How does an antibody grip a helical surface where charged and oily side chains sit side by side? The site on this mycobacterial tryptophanase mixes glutamates and arginines with isoleucine, methionine and proline, so a binder has to cover hydrocarbon without leaving buried charges unpaired.

Target sequence: MASASMTKVTESQLAWELADRVGARLSHEDRTAVFVDLGCGDFLSAIHRILHIVVQNQHRLPAMSLERLHIWSRIYGREPEYAPLLARVKKAPPR

Starting antibody Fv: VH: QVQLKQSGPGLVQPSQSLSITCTVSGFSLTDYVIHWVRQSPGKGLEWLGVIYALGYTFYNTPFTSRLSINKDNSKSQVFFKMNSLQSNDTAIYYCARENLYSGTFLEYWGQGTLVTVSA VL: DILLTQSPVILSVSPGERVSFSCRASQSIGSNLHWYQQRTNGSPRLLIKYAKTLASGIPSRFSGSGSGTDFTLSINSVESEDIADYYCQQSYIIPYTFGAGTKLELK

Predicted starting complex, target first:
């Protein structure tokens, strides 16, 4: 399944990945707000906004994105704040 | 029942490599995270690194140049390899399981592998 | 790296006594602090997860408390089988780190 990856999970890479994966499902207003965050380099703000939208609208994320979010939370010290929110994110079925 | 069984003890010459296999049962490596921790008289319990369910790896800074963790999901095996061992690498090495989605605690541990680096 | 300082180094108690183990973190780690027991020749055994939640199969005489930087493990009535080393571990941020341990022994 997974290759032995040496790629680190950075906050900016994760923010852009999430925006790409959910972009078509966002309203115009939400998409604008997300891309303003990204354009300003406010990557935590973008991740925060996307996660709340995903939970509110019950969007599903791929298993890869969820694992990367959990890794991010451990690298950036976000686990206590975001673990409850991440537990509410629905996982997309495998292809 | 969950088990992590490690390959047996090793005597290693200085500057040589250590290989430990952690064979798991009662769960799938596609769903769980495996950490490596060692215990020595000089430094106590020391976190070495981790391999995540999809294969992402992270190593503690002192070990990044000489530690490699890999796995084979179909064989339920995690492979720990560390190069350039010295006497202060003498320790008991453990593999331990984390459930990515249930929490960050290390609930199940292997029996440990005593590794002695000769002088 | 987050430093975990455990005190005291050794606890000597009589059976039936209450005992407490201290762990202090060098920065706030919320509740991302876990406690392990290690008997002679054994592997670490998870006792308490997330500062205060008993792990599966752990007797109710064990309890945990604290958040932020100061954490406590307690045994309300020590039994002979509790003779072991006790370690705290933080999972707030990678790399995970452990305290140096507290040895529990009987008088």
């Amino acid at each position: 399944m997974a290759s032995a990856s040496m790629t680190k999970v950075t906050e900016s890479q994760l923010a852009w990945e999430l925006a790409d994966r959910v972009g078509a499902r966002l309203s115009h207003e939400d998409r604008t707000a997300v891309f303003v965050d990204l354009g300003c380099g406010d990557f935590l703000s973008a991740i925060h906004r996307i996660l709340h939208i995903v939970v509110q609208n019950q969007h599903r994320l791929p298993a890869m994105s969820l694992e990367r979010l959990h890794i991010w939370s451990r690298i950036y010290g976000r686990e206590p704040e975001y673990a409850p929110l991440l537990a509410r994110v629905k996982k997309a079925p495998p292809r | 029942q969950v088990q992590l069984k490690q390959s047996g003890p090793g005597l290693v010459q200085p500057s040589q490599s250590l290989s430990i296999t952690c064979t798991v049962s009662g769960f799938s490596l596609t769903d769980y995270v495996i950490h490596w921790v060692r215990q020595s008289p000089g430094k106590g319990l020391e976190w070495l690194g981790v391999i995540y369910a999809l294969g992402y790896t992270f190593y503690n800074t002192p070990f990044t140049s000489r530690l490699s963790i890999n796995k084979d999901n179909s064989k339920s095996q995690v492979f720990f390899k560390m190069n350039s061992l010295q006497s202060n690498d003498t320790a008991i090495y453990y593999c331990a399981r984390e459930n990515l989605y249930s929490g960050t605690f290390l609930e199940y541990w292997g029996q440990g592998t005593l590794v002695t680096v000769s002088a | 790296d987050i430093l975990l300082t455990q005190s005291p180094v050794i606890l000597s108690v009589s059976p039936g006594e209450r005992v407490s183990f201290s762990c202090r973190a060098s920065q706030s780690i919320g509740s991302n602090l876990h406690w392990y027991q290690q008997r002679t020749n054994g592997s670490p055994r998870l006792l308490i997860k997330y500062a205060k939640t008993l792990a599966s199969g752990i007797p109710s005489r064990f309890s945990g408390s604290g958040s932020g930087t100061d954490f406590t493990l307690s045994i309300n009535s020590v039994e002979s089988e509790d003779i072991a080393d006790y370690y705290c571990q933080q999972s707030y941020i990678i790399p995970y780190t452990f305290g140096a341990g507290t040895k529990l022994e009987l008088k």

All structures and effects described here come from prediction and may not reflect real binding. H: and L: mark the binder's heavy and light chains, each numbered sequentially, and target residues have no prefix. Each design is compared with the template, the best design so far, beginning with the starting antibody.

## Design 1

Do H:L100D and H:T104Y make the antibody a weaker predicted binder?

Result: Yes, far weaker, with no reliable pose. In the template's CDR-H3, H:L100 packs against E67 and H70, and H:T104 against E79. Aspartate may be repelled by E67, and tyrosine may crowd E79.

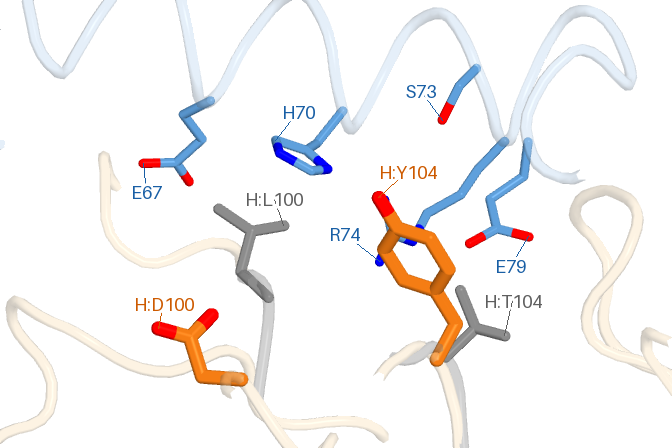
H:L100D and H:T104Y on the template's pose near E67, H70 and E79, with old side chains gray, new ones orange and target residues blue. In every panel, a dashed line is a polar contact in that particular model; some don't hold up in repeat predictions, and the text doesn't count them.

## Design 2

True or false: H:G55R and H:Y56W change predicted binding very little.

Result: False; it deteriorates. In CDR-H2, H:G55 grazes the target's N-terminus, while the arginine finds no steady partner. H:W56 still covers R68 and I71 and adds K8, but loses the tyrosine's hydrogen bond to R68, a plausible cost.

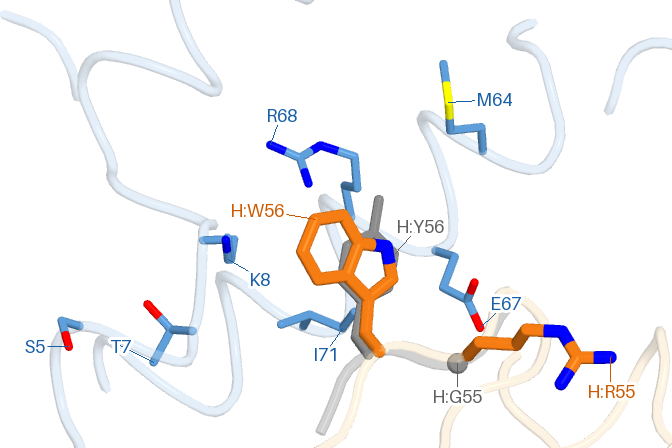
H:G55R and H:Y56W near K8, R68 and I71.

## Design 3

Give a verdict on H:T57Q with L:I93S: tighter, looser or the same predicted binding?

Result: Much looser, and the model cannot place the antibody with confidence. H:T57 only brushes S5, whereas L:I93 in CDR-L3 rests on I75 and G77. Losing that hydrophobic cover to a small, polar serine is the likelier cause.

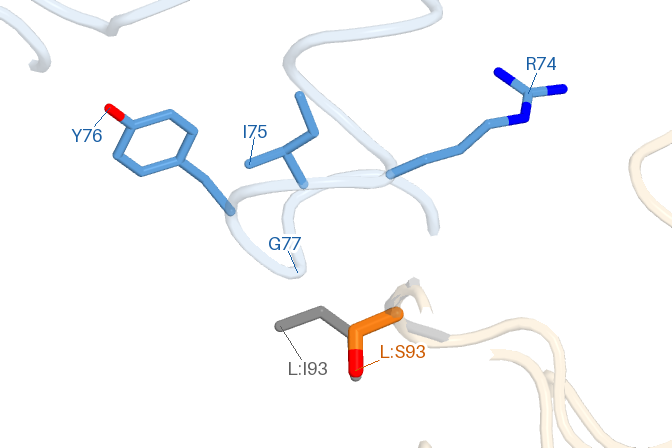
L:I93S on the template's pose near I75 and G77.

## Design 4

Do H:A53H and H:L54R leave the predicted affinity intact?

Result: No, it drops sharply, and no dependable pose emerges. Both original residues hydrogen-bond to E67 through their backbone, and H:L54 packs on M64 and E67. Arginine might seem a natural partner for glutamate, but the larger side chains may disturb this close backbone approach.

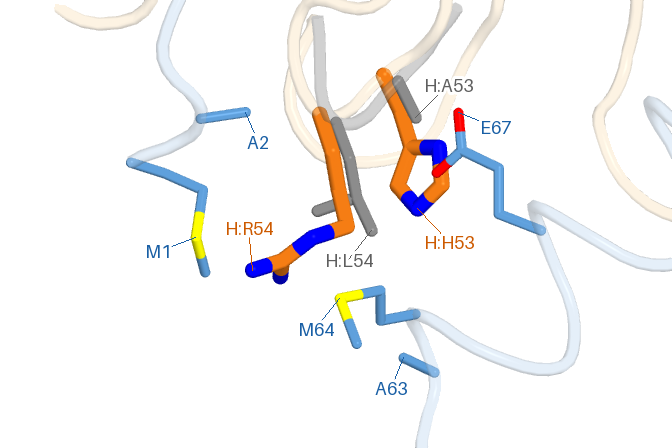
H:A53H and H:L54R on the template's pose near M64 and E67.

## Design 5

Do H:F58Y and H:Y101H bring stronger predicted binding than the template's?

Result: No, binding is about the same. H:Y58 keeps the phenylalanine's contacts with I71 and I75, adds K8 and hydrogen-bonds to the V9 backbone, while H:Y56 picks up M6. The smaller H:H101 keeps L66 but loses H70. Gains and losses may cancel, and the template stays.

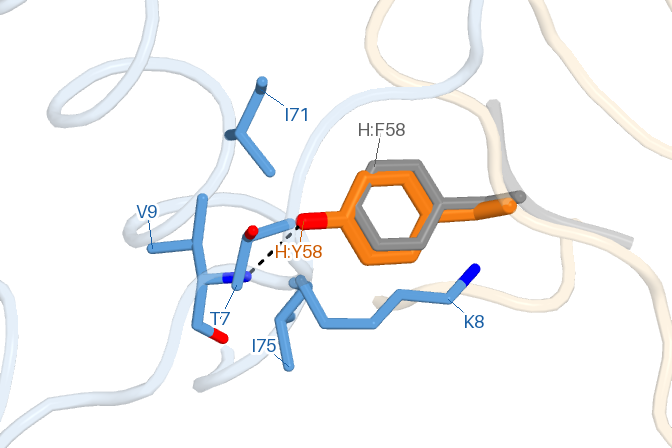
H:F58Y near K8, V9, I71 and I75.

## Design 6

Are H:L100S and L:Y50L expected to weaken binding?

Result: Yes, greatly, leaving the pose uncertain. Serine offers little to replace leucine's packing on E67 and H70. In CDR-L2, leucine cannot supply the hydrogen bond that L:Y50 makes to E79. Either loss could be responsible.

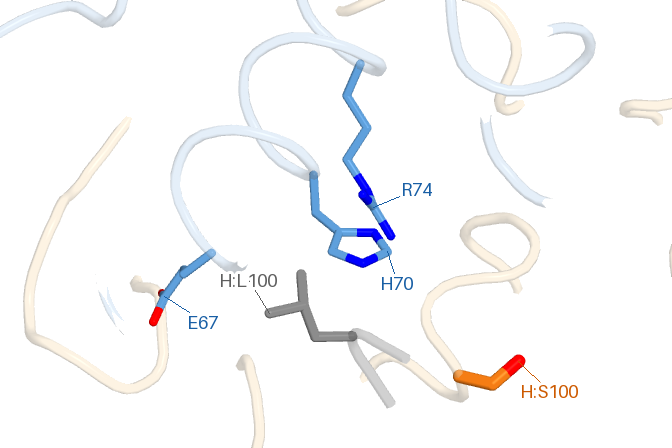
H:L100S on the template's pose near E67 and H70.

## Design 7

True or false: L:Y50A and L:I94W make little difference to predicted binding.

Result: False; it deteriorates badly, with no trustworthy pose. Alanine removes the hydroxyl that bonds to E79. L:I94 packs on R74 and shares a backbone-to-backbone hydrogen bond with it, a close fit that tryptophan may disrupt.

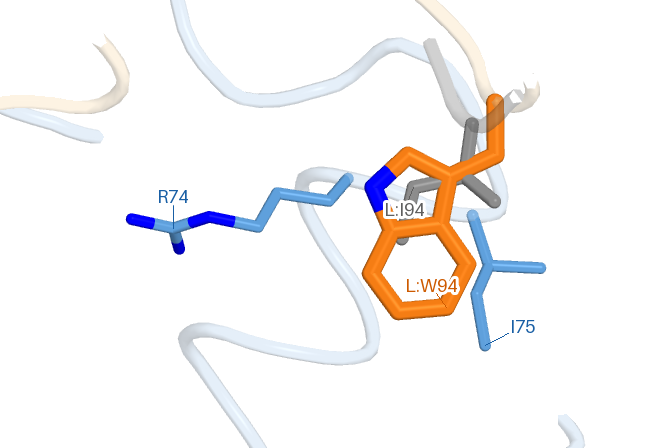
L:I94W on the template's pose near R74 and I75.

## Design 8

Is modelled binding tighter, looser or the same with H:G55Q and H:L100V?

Result: Far looser, without a settled pose. Valine is hydrophobic but shorter than leucine and may fall short of E67 and H70. Glutamine adds bulk beside A2, S3 and A4, and losing glycine may also strain the loop.

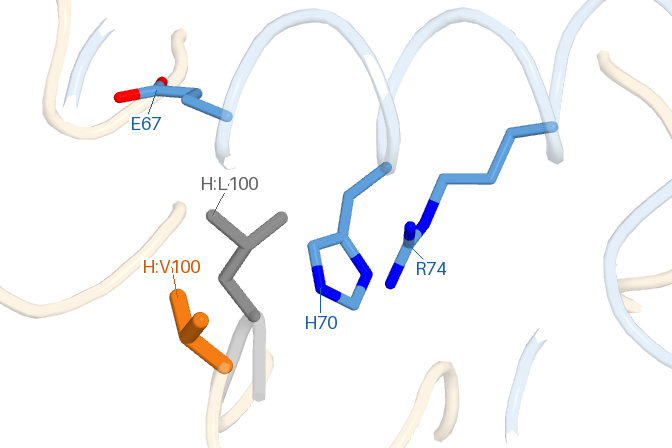
H:L100V on the template's pose near E67 and H70.

## Design 9

Does predicted affinity stay intact with H:Y52L and H:L54F?

Result: No, it falls steeply, and the placement becomes unreliable. H:Y52 spans E67, I71 and R74, a broad patch that leucine probably covers poorly. Phenylalanine enlarges the side chain facing M64, but this pair cannot show its separate effect.

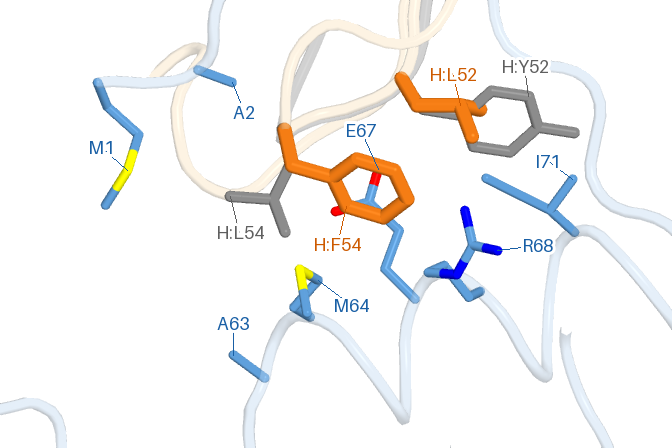
H:Y52L and H:L54F on the template's pose near M64, E67 and I71.

## Design 10

Do H:G55F and H:G103E strengthen predicted binding?

Result: No, it weakens greatly, and no convincing pose is found. H:G55 lightly touches the target's N-terminus, and H:G103 skims R74. Such slight contacts explain little; the glycines may matter for loop shape, even though glutamate could in principle pair with R74.

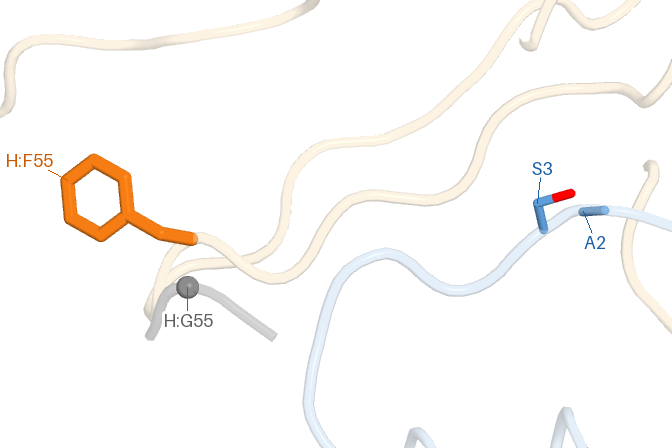
H:G55F near A2 and S3.

## Design 11

Do H:Y56S and L:N32K make this a weaker binder in the model?

Result: Yes, much weaker, despite new polar contacts. H:S56 hydrogen-bonds to E67, and L:K32 in CDR-L1 turns a hydrogen bond with E79 into a salt bridge. H:Y52 also gains a bond to R74, and H:L54 reaches A63. However, position 56 gives up R68 and I71, H:F58 leaves I71, and H:L100 leaves E67 and H70. The lost packing seems to outweigh the gains.

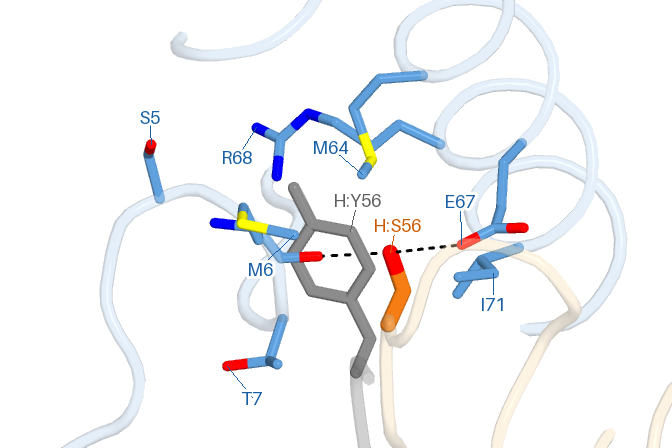
H:Y56S near E67, R68 and I71.

## Design 12

True or false: computed binding hardly changes with H:Y52F and L:Y96Q.

Result: False; it worsens. The pose shifts, and H:F52 keeps E67 and I71 but loses R74. L:Y96 touches R74 lightly, while glutamine makes no lasting contact. Both swaps remove a tyrosine beside this arginine, suggesting that it favors such neighbors.

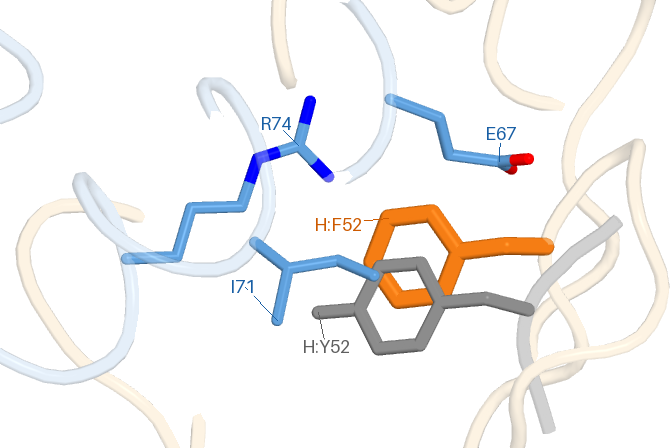
H:Y52F near E67, I71 and R74.

## Design 13

What is the predicted verdict on H:L54F with H:L100I: tighter, looser or the same?

Result: Tighter. H:F54 keeps leucine's packing on M64 and E67 and the backbone bond to E67, and extends to A63. H:I100 holds E67 and H70 and adds R74. Both stay hydrophobic while covering more surface, which may explain the gain. Since H:L54F is compatible with improvement here, H:Y52L looks the likelier problem in design 9. This design becomes the template.

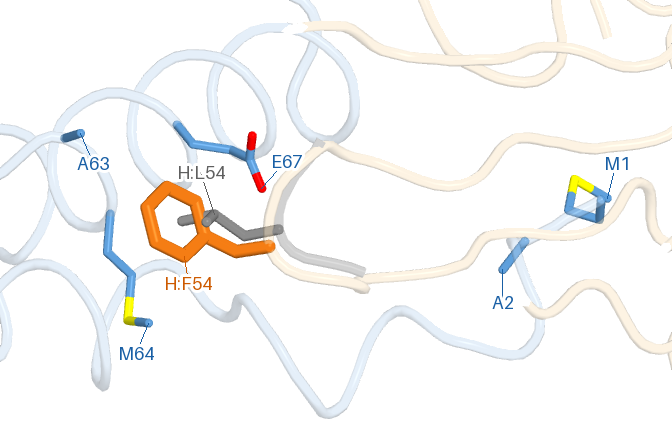
H:L54F near A63, M64 and E67.

## Design 14

Do H:F58N and L:G30S leave predicted affinity where it is?

Result: No, it increases. H:F58 packs on M6, I71 and I75 in the template, whereas asparagine only grazes the two isoleucines. L:S30 packs against P80, where glycine has no steady contact. Elsewhere, H:Y52 gains R74, H:Y101 gains K91 and L:I94 gains I75, while H:I100 loses E67 and H:T104 loses R74. The interface may be settling into a better fit, though neither swap is tested alone. Both are carried into the new template.

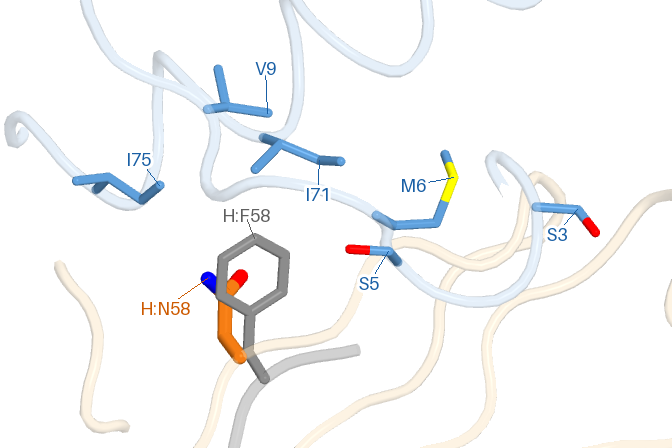
H:F58N near M6, I71 and I75.

## Design 15

Is stronger binding expected from L:S30F and L:N32F?

Result: No, it becomes far weaker, with no credible pose. L:S30 touches P80, and L:N32 hydrogen-bonds to E79. Two phenylalanines may crowd this edge, and neither can donate a hydrogen bond to the carboxylate.

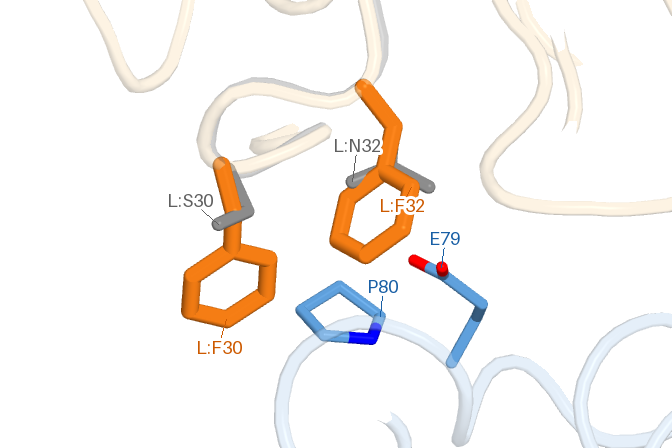
L:S30F and L:N32F on the template's pose near E79 and P80.

## Design 16

Do H:F54A and H:E98W weaken predicted binding?

Result: Yes, severely, and the antibody has no well-defined placement. Alanine removes the ring that covers A63, M64 and E67. Tryptophan replaces the CDR-H3 carboxylate that forms a salt bridge with R74, probably leaving that charge poorly compensated.

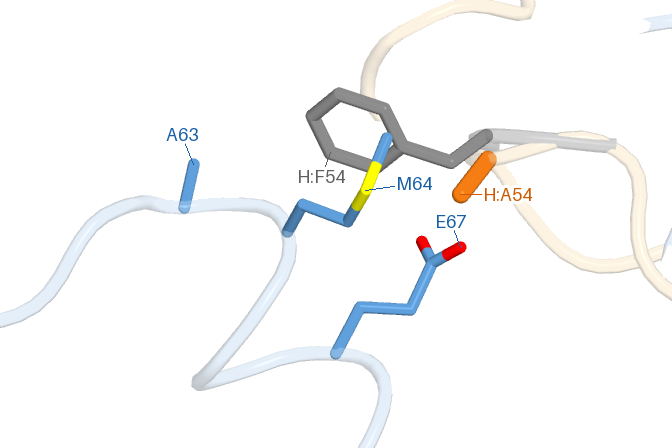
H:F54A on the template's pose near A63, M64 and E67.

## What the site asks for

Design 14 is the best overall, carrying H:L54F, H:F58N, H:L100I and L:G30S. Its predicted binding is far better than the starting antibody's, and its interface is modelled with confidence.

Final sequence: VH: QVQLKQSGPGLVQPSQSLSITCTVSGFSLTDYVIHWVRQSPGKGLEWLGVIYAFGYTNYNTPFTSRLSINKDNSKSQVFFKMNSLQSNDTAIYYCARENIYSGTFLEYWGQGTLVTVSA VL: DILLTQSPVILSVSPGERVSFSCRASQSISSNLHWYQQRTNGSPRLLIKYAKTLASGIPSRFSGSGSGTDFTLSINSVESEDIADYYCQQSYIIPYTFGAGTKLELK

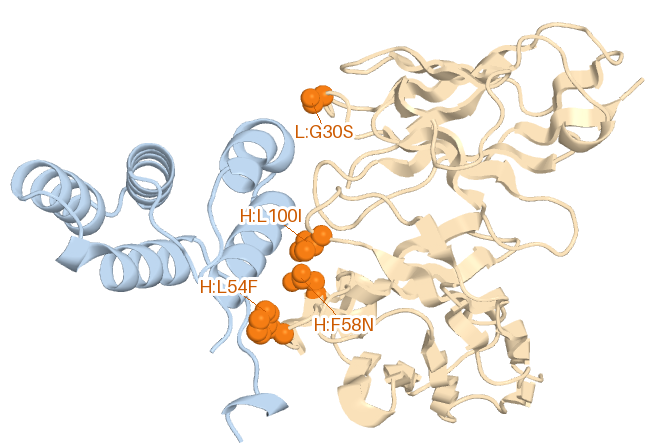
The final complex, with the target pale blue, the binder pale orange and side chains changed from the start as orange spheres.

Because swaps come in pairs, preferences at single positions are inferences. Around R74, the predictions favor an acid at H:98, tyrosines at H:52 and L:96, and isoleucine at L:94 with its backbone hydrogen bond. Around E67, they favor backbone bonds from H:53 and H:54, with a large hydrophobic side chain at H:54 covering A63 and M64. E79 suits the hydrogen-bond donors L:N32 and L:Y50.

Between these charges, the favored packing comes from H:Y56 on R68 and I71, isoleucine or leucine at H:100 on H70, L:I93 on I75, and L:Y92 and a small L:S30 by P80. H:58 does not need a ring.

The predictions argue against shortening H:100 or making it polar, replacing the glycines at H:55 and H:103, putting bulky rings in place of the donors to E79, and giving up broad packing for a new charge pair.